The target is the mitochondrial ATP synthase delta chain from Piroplasmida.

Target sequence: MIRITRFLRFASNTYSNKDLVFSLLSSHESLYNKVPVKNLTVPGYDGYFTVTPGHSPMLSTLKPGVVSFSLKDSNEVHKFFISSGFFVYRQSDDSHTADVMGVEIVPLDQLDKERATSVLQEVLSETQGDSSQWAKVKTFLTQDLCSSVIKALQ

Starting nanobody, numbered sequentially along the chain: AVQLQASGGGFVQPGGSLRLSCAASGFTFSRYVMGWFRQAPGKEREFVSYILPSDDGAYYEDSVKGRFTISRDNSKNTVYLQMNSLRAEDTATYYCAAGRFPDLEGQSYAYWGQGTQVTVSS

Predicted starting complex, target first:
């Protein structure tokens, strides 16, 4: 059932048309939804980039890495590790919206560098004798992910 | 069972003050964002305020900013909304809600209280 609260988005005009309104969405939940932020840094395919109010509209894929942002009324920087996803920035007369949509999104402080290193070592030793195409794909993706986690926790 | 019990509503004249309380149980209160929403008769629910679990990270809808103050006491598992300089347009049922992350639409909040009525009339 579509609740009429979705139409009240216009009725809660707490934002100026210069504010950057951010949502952080995983495949199964909304982590941050429609919150104003000072800035946003995302792990773009060609490298990290920072989005501020007034950025050009874009759609981009995201690599495994860290999404970082500061809420407008807080001094805290929030960091989330994202395994893969998309970034959508839209600019309209009413608002500037930035959506990060990811497959797996976890707070960075919940990740353990030692555990990520251990998993990488385990996967490398497990695939020494397995020649299946799935095993090769799994190993490549796991190496990429674990390396990204380790780098993010440096 | 999770419970959110909102209280402190009532009748008040314009310019008056009320303090709402929302007592929580059944989850780790100190790890949750707490929020207040309100719904007037015949209108859609709207965001009022949220407070982060860690400290003084509070955020307010523009129409209440400067008049309302959200606070929390993690030792009592309770969130408060101090409402000052009340106006007729503040008349609504006020709901507390709990979620892991801030959400100005409220759709991601897992737990909701039953509400407390605030009526501001001359």

Every structure and binding outcome here is a computational prediction, and none comes from an experiment.

We begin in the binder's CDR3 loop with two edits, P102→L and L104→R. P102 rests against the target's Y32, L104 lies against the target's Y15, V35 and P36, and both form backbone hydrogen bonds with the backbone of target N33. Predicted affinity is lower, so we keep the starting design. The variant has no reliable pose from which to read new contacts. Losing proline's rigidity may loosen the loop, and arginine may suit a largely nonpolar patch poorly, but we cannot separate the two effects.

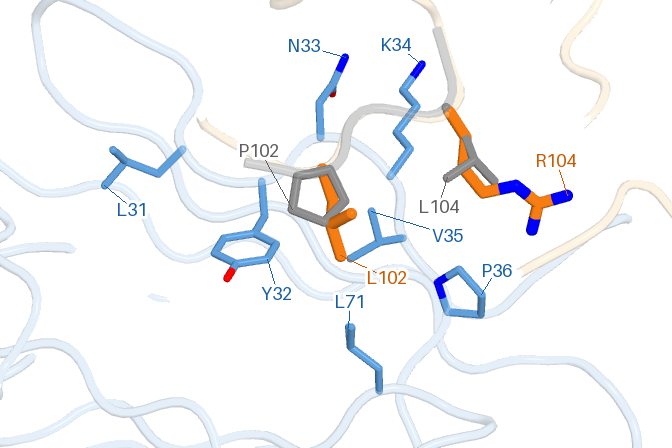
Binder edits P102→L and L104→R near target Y32, N33, V35 and P36, with old side chains in gray, new ones in orange and target residues in blue. In every panel, a dashed line is a polar contact in that particular model; the text goes by what most predictions agree on, which may be fewer bonds.

The next step pairs F101→K with P102→W. The binder's F101 sits against the target's L31, Y32 and F80, right beside the proline we just met. This variant is expected to be a weaker binder, and the starting design stays. Again its placement is uncertain. Plausibly, a charged lysine is a poor match for three hydrophobic neighbours, while tryptophan needs far more room than proline.

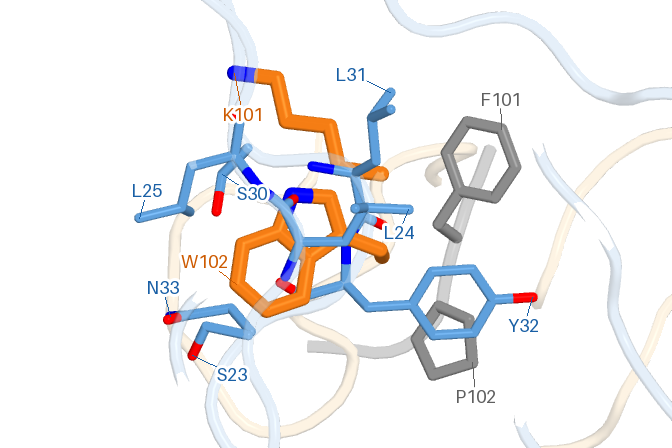
Binder edits F101→K and P102→W, laid onto the earlier design's pose, near target S30, L31, Y32 and N33.

Now take F101→Y alone, which adds a hydroxyl to the ring that meets the target's L31, Y32 and F80. Predicted affinity is much higher, and this becomes the best design so far. Tyrosine touches the same three residues, so the contacts do not explain the gain. The hydroxyl may suit a partly exposed edge of the patch while the ring preserves the packing. Whatever the cause, the credit belongs to this one edit.

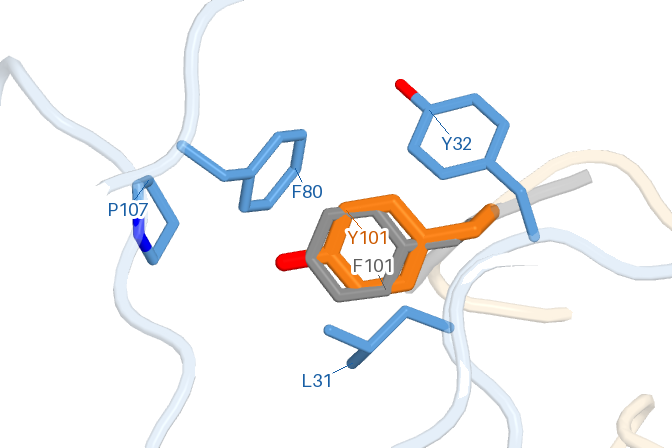
Binder edit F101→Y among target L31, Y32, F80 and P107.

With Y101 in place, we move to CDR2 for S54→D. The serine only grazes the target's E76. Predicted affinity is essentially unchanged, and the edit is not kept. The aspartate makes no lasting contact, although the binder's D56 now lies near the similarly charged target E76. Position 54 seems to contribute little with either side chain.

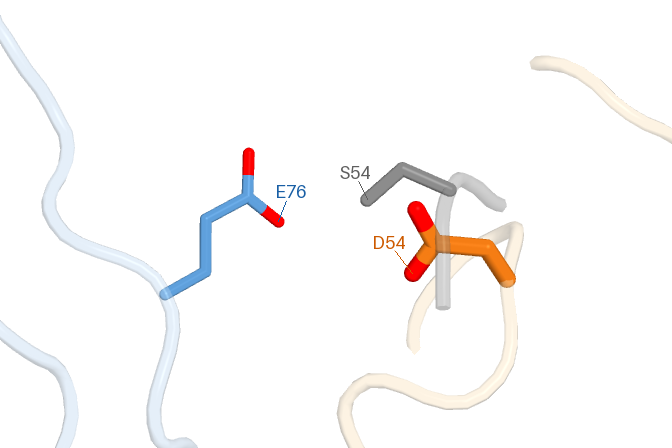
Binder edit S54→D beside target E76.

Staying in CDR2, this step combines D55→G and G57→S. The binder's D55 holds its negative charge close to the target's E76, while G57 has no regular partner. The pair is expected to help, and both edits are carried forward. The pose shifts: G55 makes no stable contact, S57 brushes the target's D73 and S74, and the binder's Y59 gains contact with that same D73. Relief of charge repulsion is a reasonable explanation, though the serine or altered loop flexibility could also contribute.

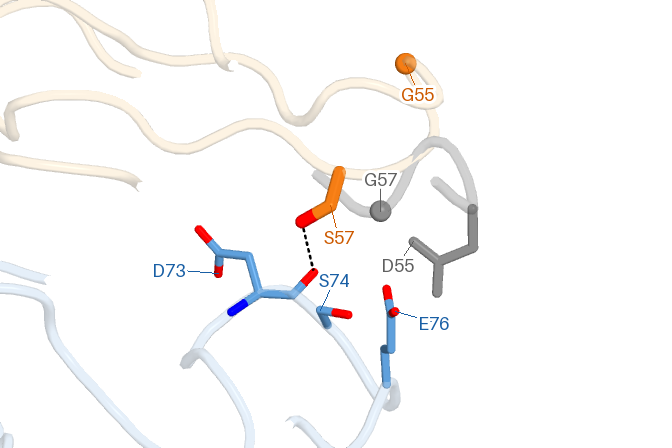
Binder edits D55→G and G57→S near target D73, S74 and E76.

Next come Y50→I and S57→K. The binder's Y50 lightly touches the target's V35 and L71, and S57 has its glancing contact with target D73 and S74. The result is a much poorer predicted binder, so neither edit stays.

K57 does form a salt bridge with target D73 and a hydrogen bond to the backbone of target K72. But the pose moves, and the binder's Y59 trades target D73 for L71. Meanwhile, binder L52 loses target L71, and binder L104 loses target P36. The lost packing probably outweighs the new polar contacts, which is why we judge a salt bridge together with the rest of the interface.

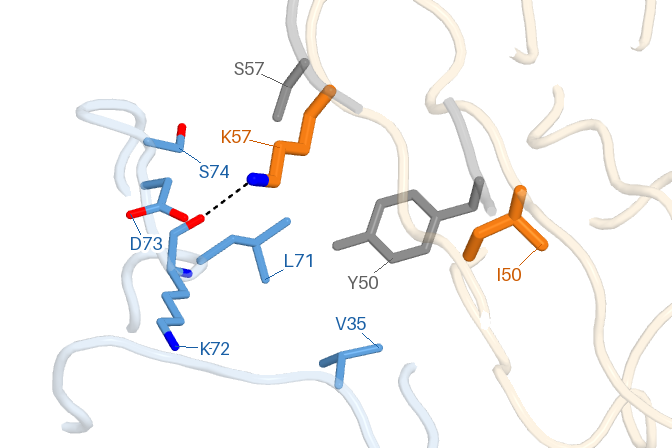
Binder edits Y50→I and S57→K with target V35, L71, K72 and D73.

Back in CDR3, consider P102→E with L104→F. In the best design so far, P102 lies against the target's Y32 and V35, and L104 against its K34, V35 and P36. Both still pair with the backbone of target N33. The predicted effect is strongly negative, and we set the pair aside. No dependable pose emerges. Glutamate would bring charge to a nonpolar contact, and phenylalanine, although hydrophobic, may be the wrong shape. Either could disturb the backbone pairing.

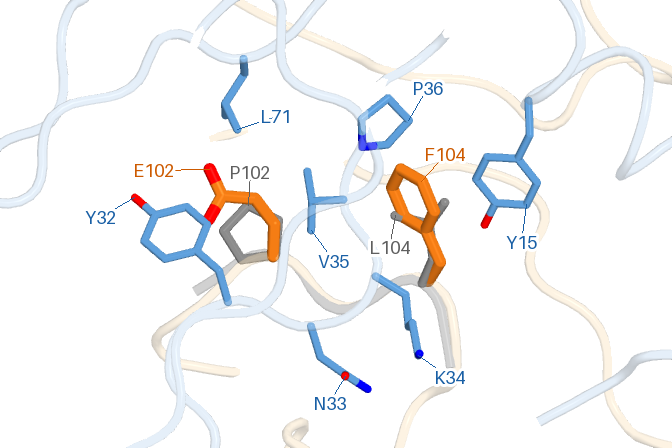
Binder edits P102→E and L104→F, laid onto the earlier design's pose, along target Y32 through P36.

The following step makes Y101→D and D103→S. Y101 occupies the target's L31, Y32 and F80 patch, while D103 both touches target N33 and hydrogen bonds to it. Predicted affinity is far lower, and the best design so far stands. The variant cannot be placed with confidence, so we reason from what is removed. Aspartate offers none of the ring's broad packing surface, and serine may be too short to reproduce the bond to N33.

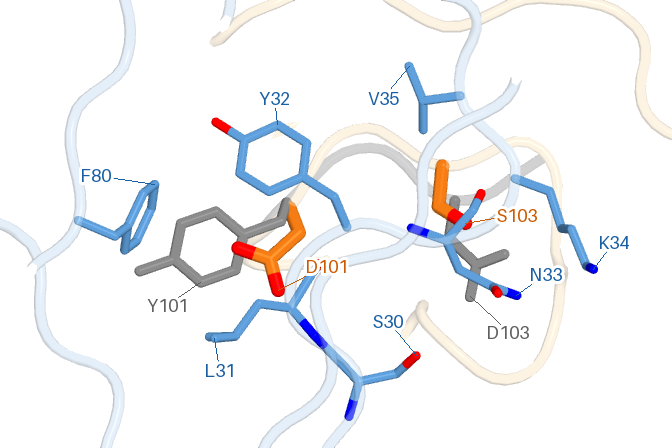
Binder edits Y101→D and D103→S, laid onto the earlier design's pose, near target L31, Y32, N33 and F80.

What about the flanks of this stretch, with G99→S and Q107→E? The binder's G99 has no consistent target contact, and Q107 hydrogen bonds to the target's N33. Together the edits are expected to hurt considerably, and both are dropped.

In the shifted pose, S99 still has no partner, E107 only skims target S30 and N33, and the binder's E105 loses its own hydrogen bond to N33. Glutamate lacks glutamine's hydrogen bond donor and adds charge to an already acidic loop, which may upset this network. Replacing the glycine could also reshape the loop.

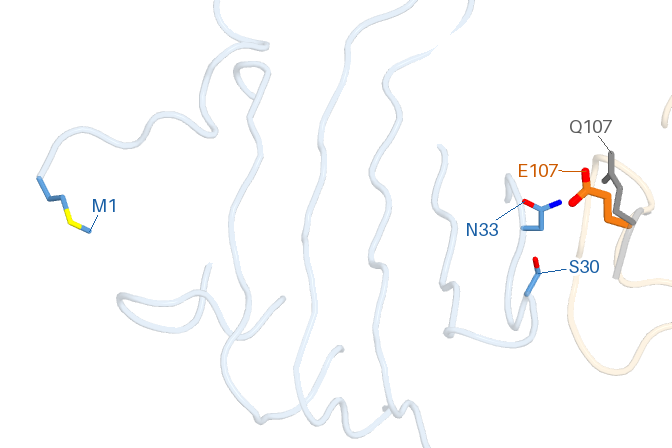
Binder edit Q107→E near target M1, S30 and N33.

Now we try D103→I and E105→D. Both original residues hydrogen bond to the target's N33, and E105 also leans on the target's K34. This design is expected to be a much weaker binder and is not retained. Its pose is unresolved. Isoleucine's side chain cannot hydrogen bond, and aspartate keeps glutamate's charge with less reach, so both links to N33 may suffer.

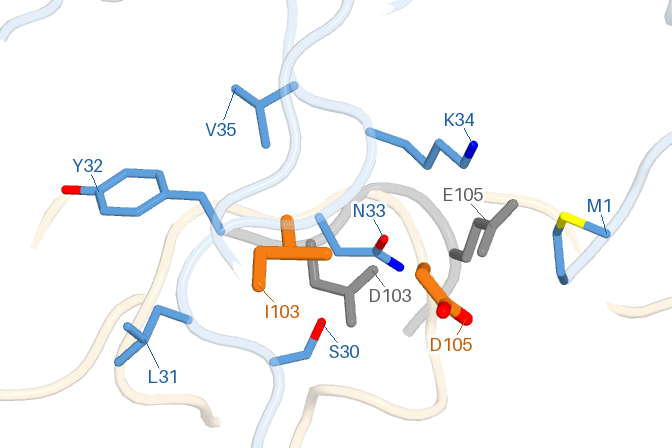
Binder edits D103→I and E105→D, laid onto the earlier design's pose, around target Y32, N33 and K34.

The next step spans two loops, with Y59→T and Y101→L. In CDR2, Y59 contacts the target's P36, K72 and D73, while in CDR3, Y101 meets the target's L31, Y32 and F80. Predicted affinity is sharply lower, so both tyrosines remain. There is no trustworthy structure for this variant. The smaller replacements probably cover less surface than the rings, although we cannot say which loss matters more.

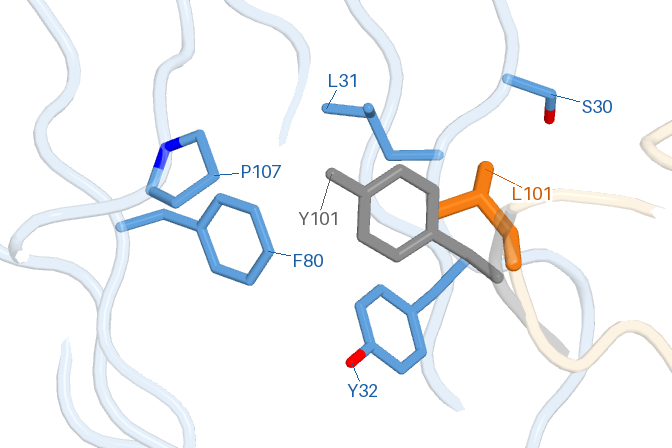
Binder edit Y101→L, laid onto the earlier design's pose, beside target L31, Y32, F80 and P107.

Then we have Y101→R with D103→N, changing the ring on the target's L31, Y32 and F80 patch and the acid bonded to target N33. Here the predicted effect is large and negative, and neither edit is adopted. The model settles on no convincing pose. Arginine may be too flexible and too charged for the patch. Asparagine keeps aspartate's size but changes its hydrogen bonding, and its share of the loss is unknown.

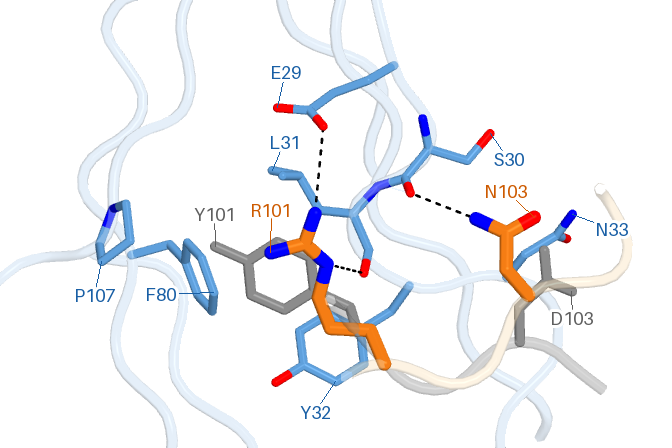
Binder edits Y101→R and D103→N with target L31, Y32, N33 and F80.

We return to CDR2 for D56→R and A58→T. In the best design so far, D56 has no persistent contact, and A58 just reaches the target's D73. The variant is a better predicted binder, and we carry both edits forward.

R56 forms a salt bridge with target E76, and the binder's S57 gains a hydrogen bond to the same glutamate. T58 touches target K72 and D73 only lightly. Charge complementarity is the likeliest reason, consistent with the earlier gain when D55 was replaced, but the threonine's contribution is not tested separately.

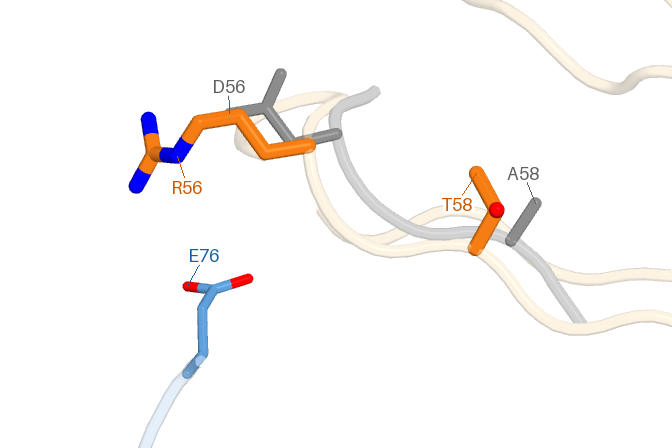
Binder edits D56→R and A58→T near target E76.

From that design we make a single edit, E105→Q. The glutamate hydrogen bonds to the target's N33 and rests against its K34. The edit is expected to hurt, so E105 stays. Glutamine keeps the contact with K34 but loses the bond to N33. Because the two side chains are nearly the same size, this points to the carboxylate itself, as a hydrogen bond acceptor and perhaps as a favourable charge near the lysine.

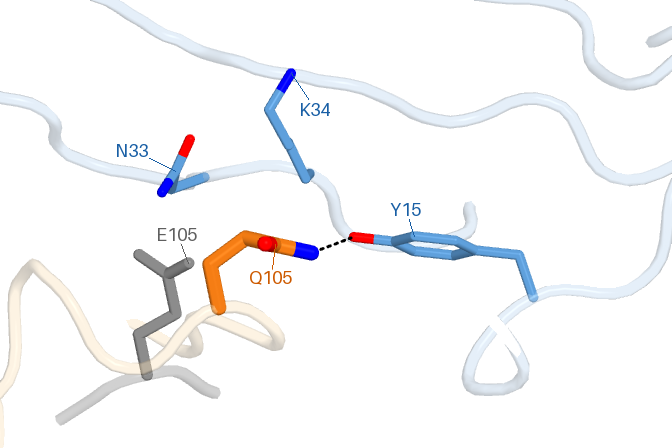
Binder edit E105→Q with target Y15, N33 and K34.

Another step joins Y59→Q to E105→N. The binder's Y59 now lies against target P36 and K72, and E105 has its contacts with target N33 and K34. Predicted affinity is much lower, leaving the best design so far unchanged. With no reliable placement, we can only infer the cause: glutamine gives up the flat ring at 59, and asparagine gives up both charge and length at 105.

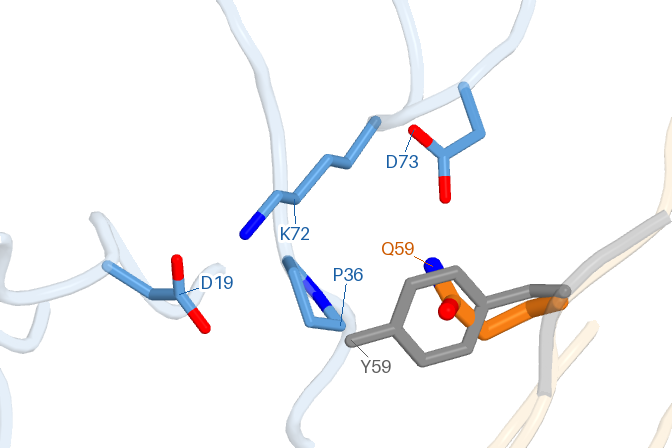
Binder edit Y59→Q, laid onto the earlier design's pose, near target D19, P36, K72 and D73.

Now consider S57→R and S108→L. The binder's S57 hydrogen bonds to the target's S74 and E76, while S108, in CDR3, makes faint contact with target S30 and L31. This is a far poorer predicted binder, and both serines are kept. The nanobody adopts a different pose, where R57 forms a salt bridge with target E122 and lies against target S125 and E126, and L108 has no steady partner. Those contacts likely reflect a disrupted fit at the original site, where the larger side chains may be hard to accommodate.

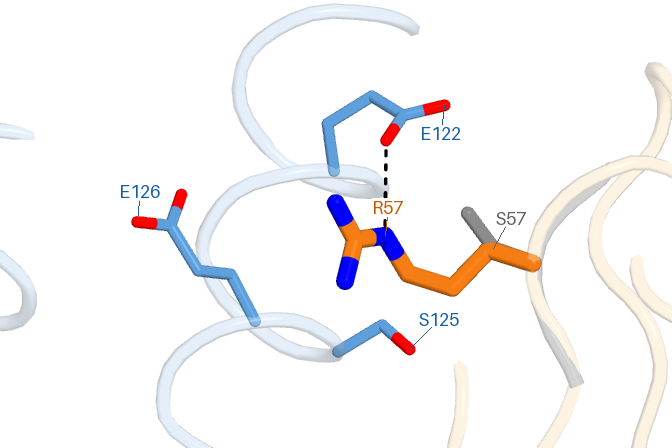
Binder edit S57→R, with the old binder laid onto the new pose, near target E122, S125 and E126.

The best design overall therefore carries D55→G, D56→R, G57→S, A58→T and F101→Y. It is expected to be a much stronger binder than the start, and its interface is modelled with moderate confidence.

Final sequence: AVQLQASGGGFVQPGGSLRLSCAASGFTFSRYVMGWFRQAPGKEREFVSYILPSGRSTYYEDSVKGRFTISRDNSKNTVYLQMNSLRAEDTATYYCAAGRYPDLEGQSYAYWGQGTQVTVSS

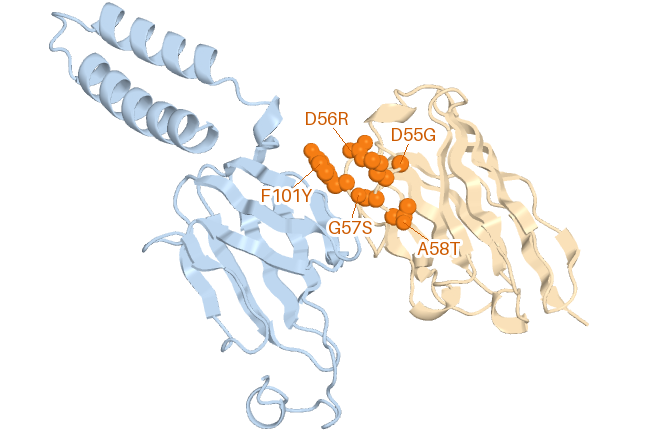
The whole final complex, with the target in pale blue, the binder in pale orange and the side chains that differ from the start as orange spheres.

So what does this target want from a binder? In CDR3, the predictions favour an aromatic ring at 101 against target L31, Y32 and F80, with tyrosine well ahead of phenylalanine. They favour proline at 102 and leucine at 104, which cover the target strand from Y32 to P36 while pairing with the backbone of its N33. The binder's D103, E105 and Q107 are the preferred partners for that asparagine. The evidence is cleanest at 101 and 105, where single edits isolate the effect.

Around CDR2, the predictions favour hydrophobic packing by binder Y50, L52 and Y59 across target V35, P36, L71 and K72. The acidic target loop beside them is best matched by arginine at 56, pairing with target E76, and a small serine at 57, bonding to target S74 and E76. The binder's framework K65 adds a salt bridge to target D73.

The predictions argue against charged residues at binder positions 101, 102 and 104, against giving up the aromatic rings, and against shortening or neutralising E105. They also disfavour both variants with a long, basic side chain at 57. Positive charge appears to help only where it leaves the existing packing and hydrogen bonds intact.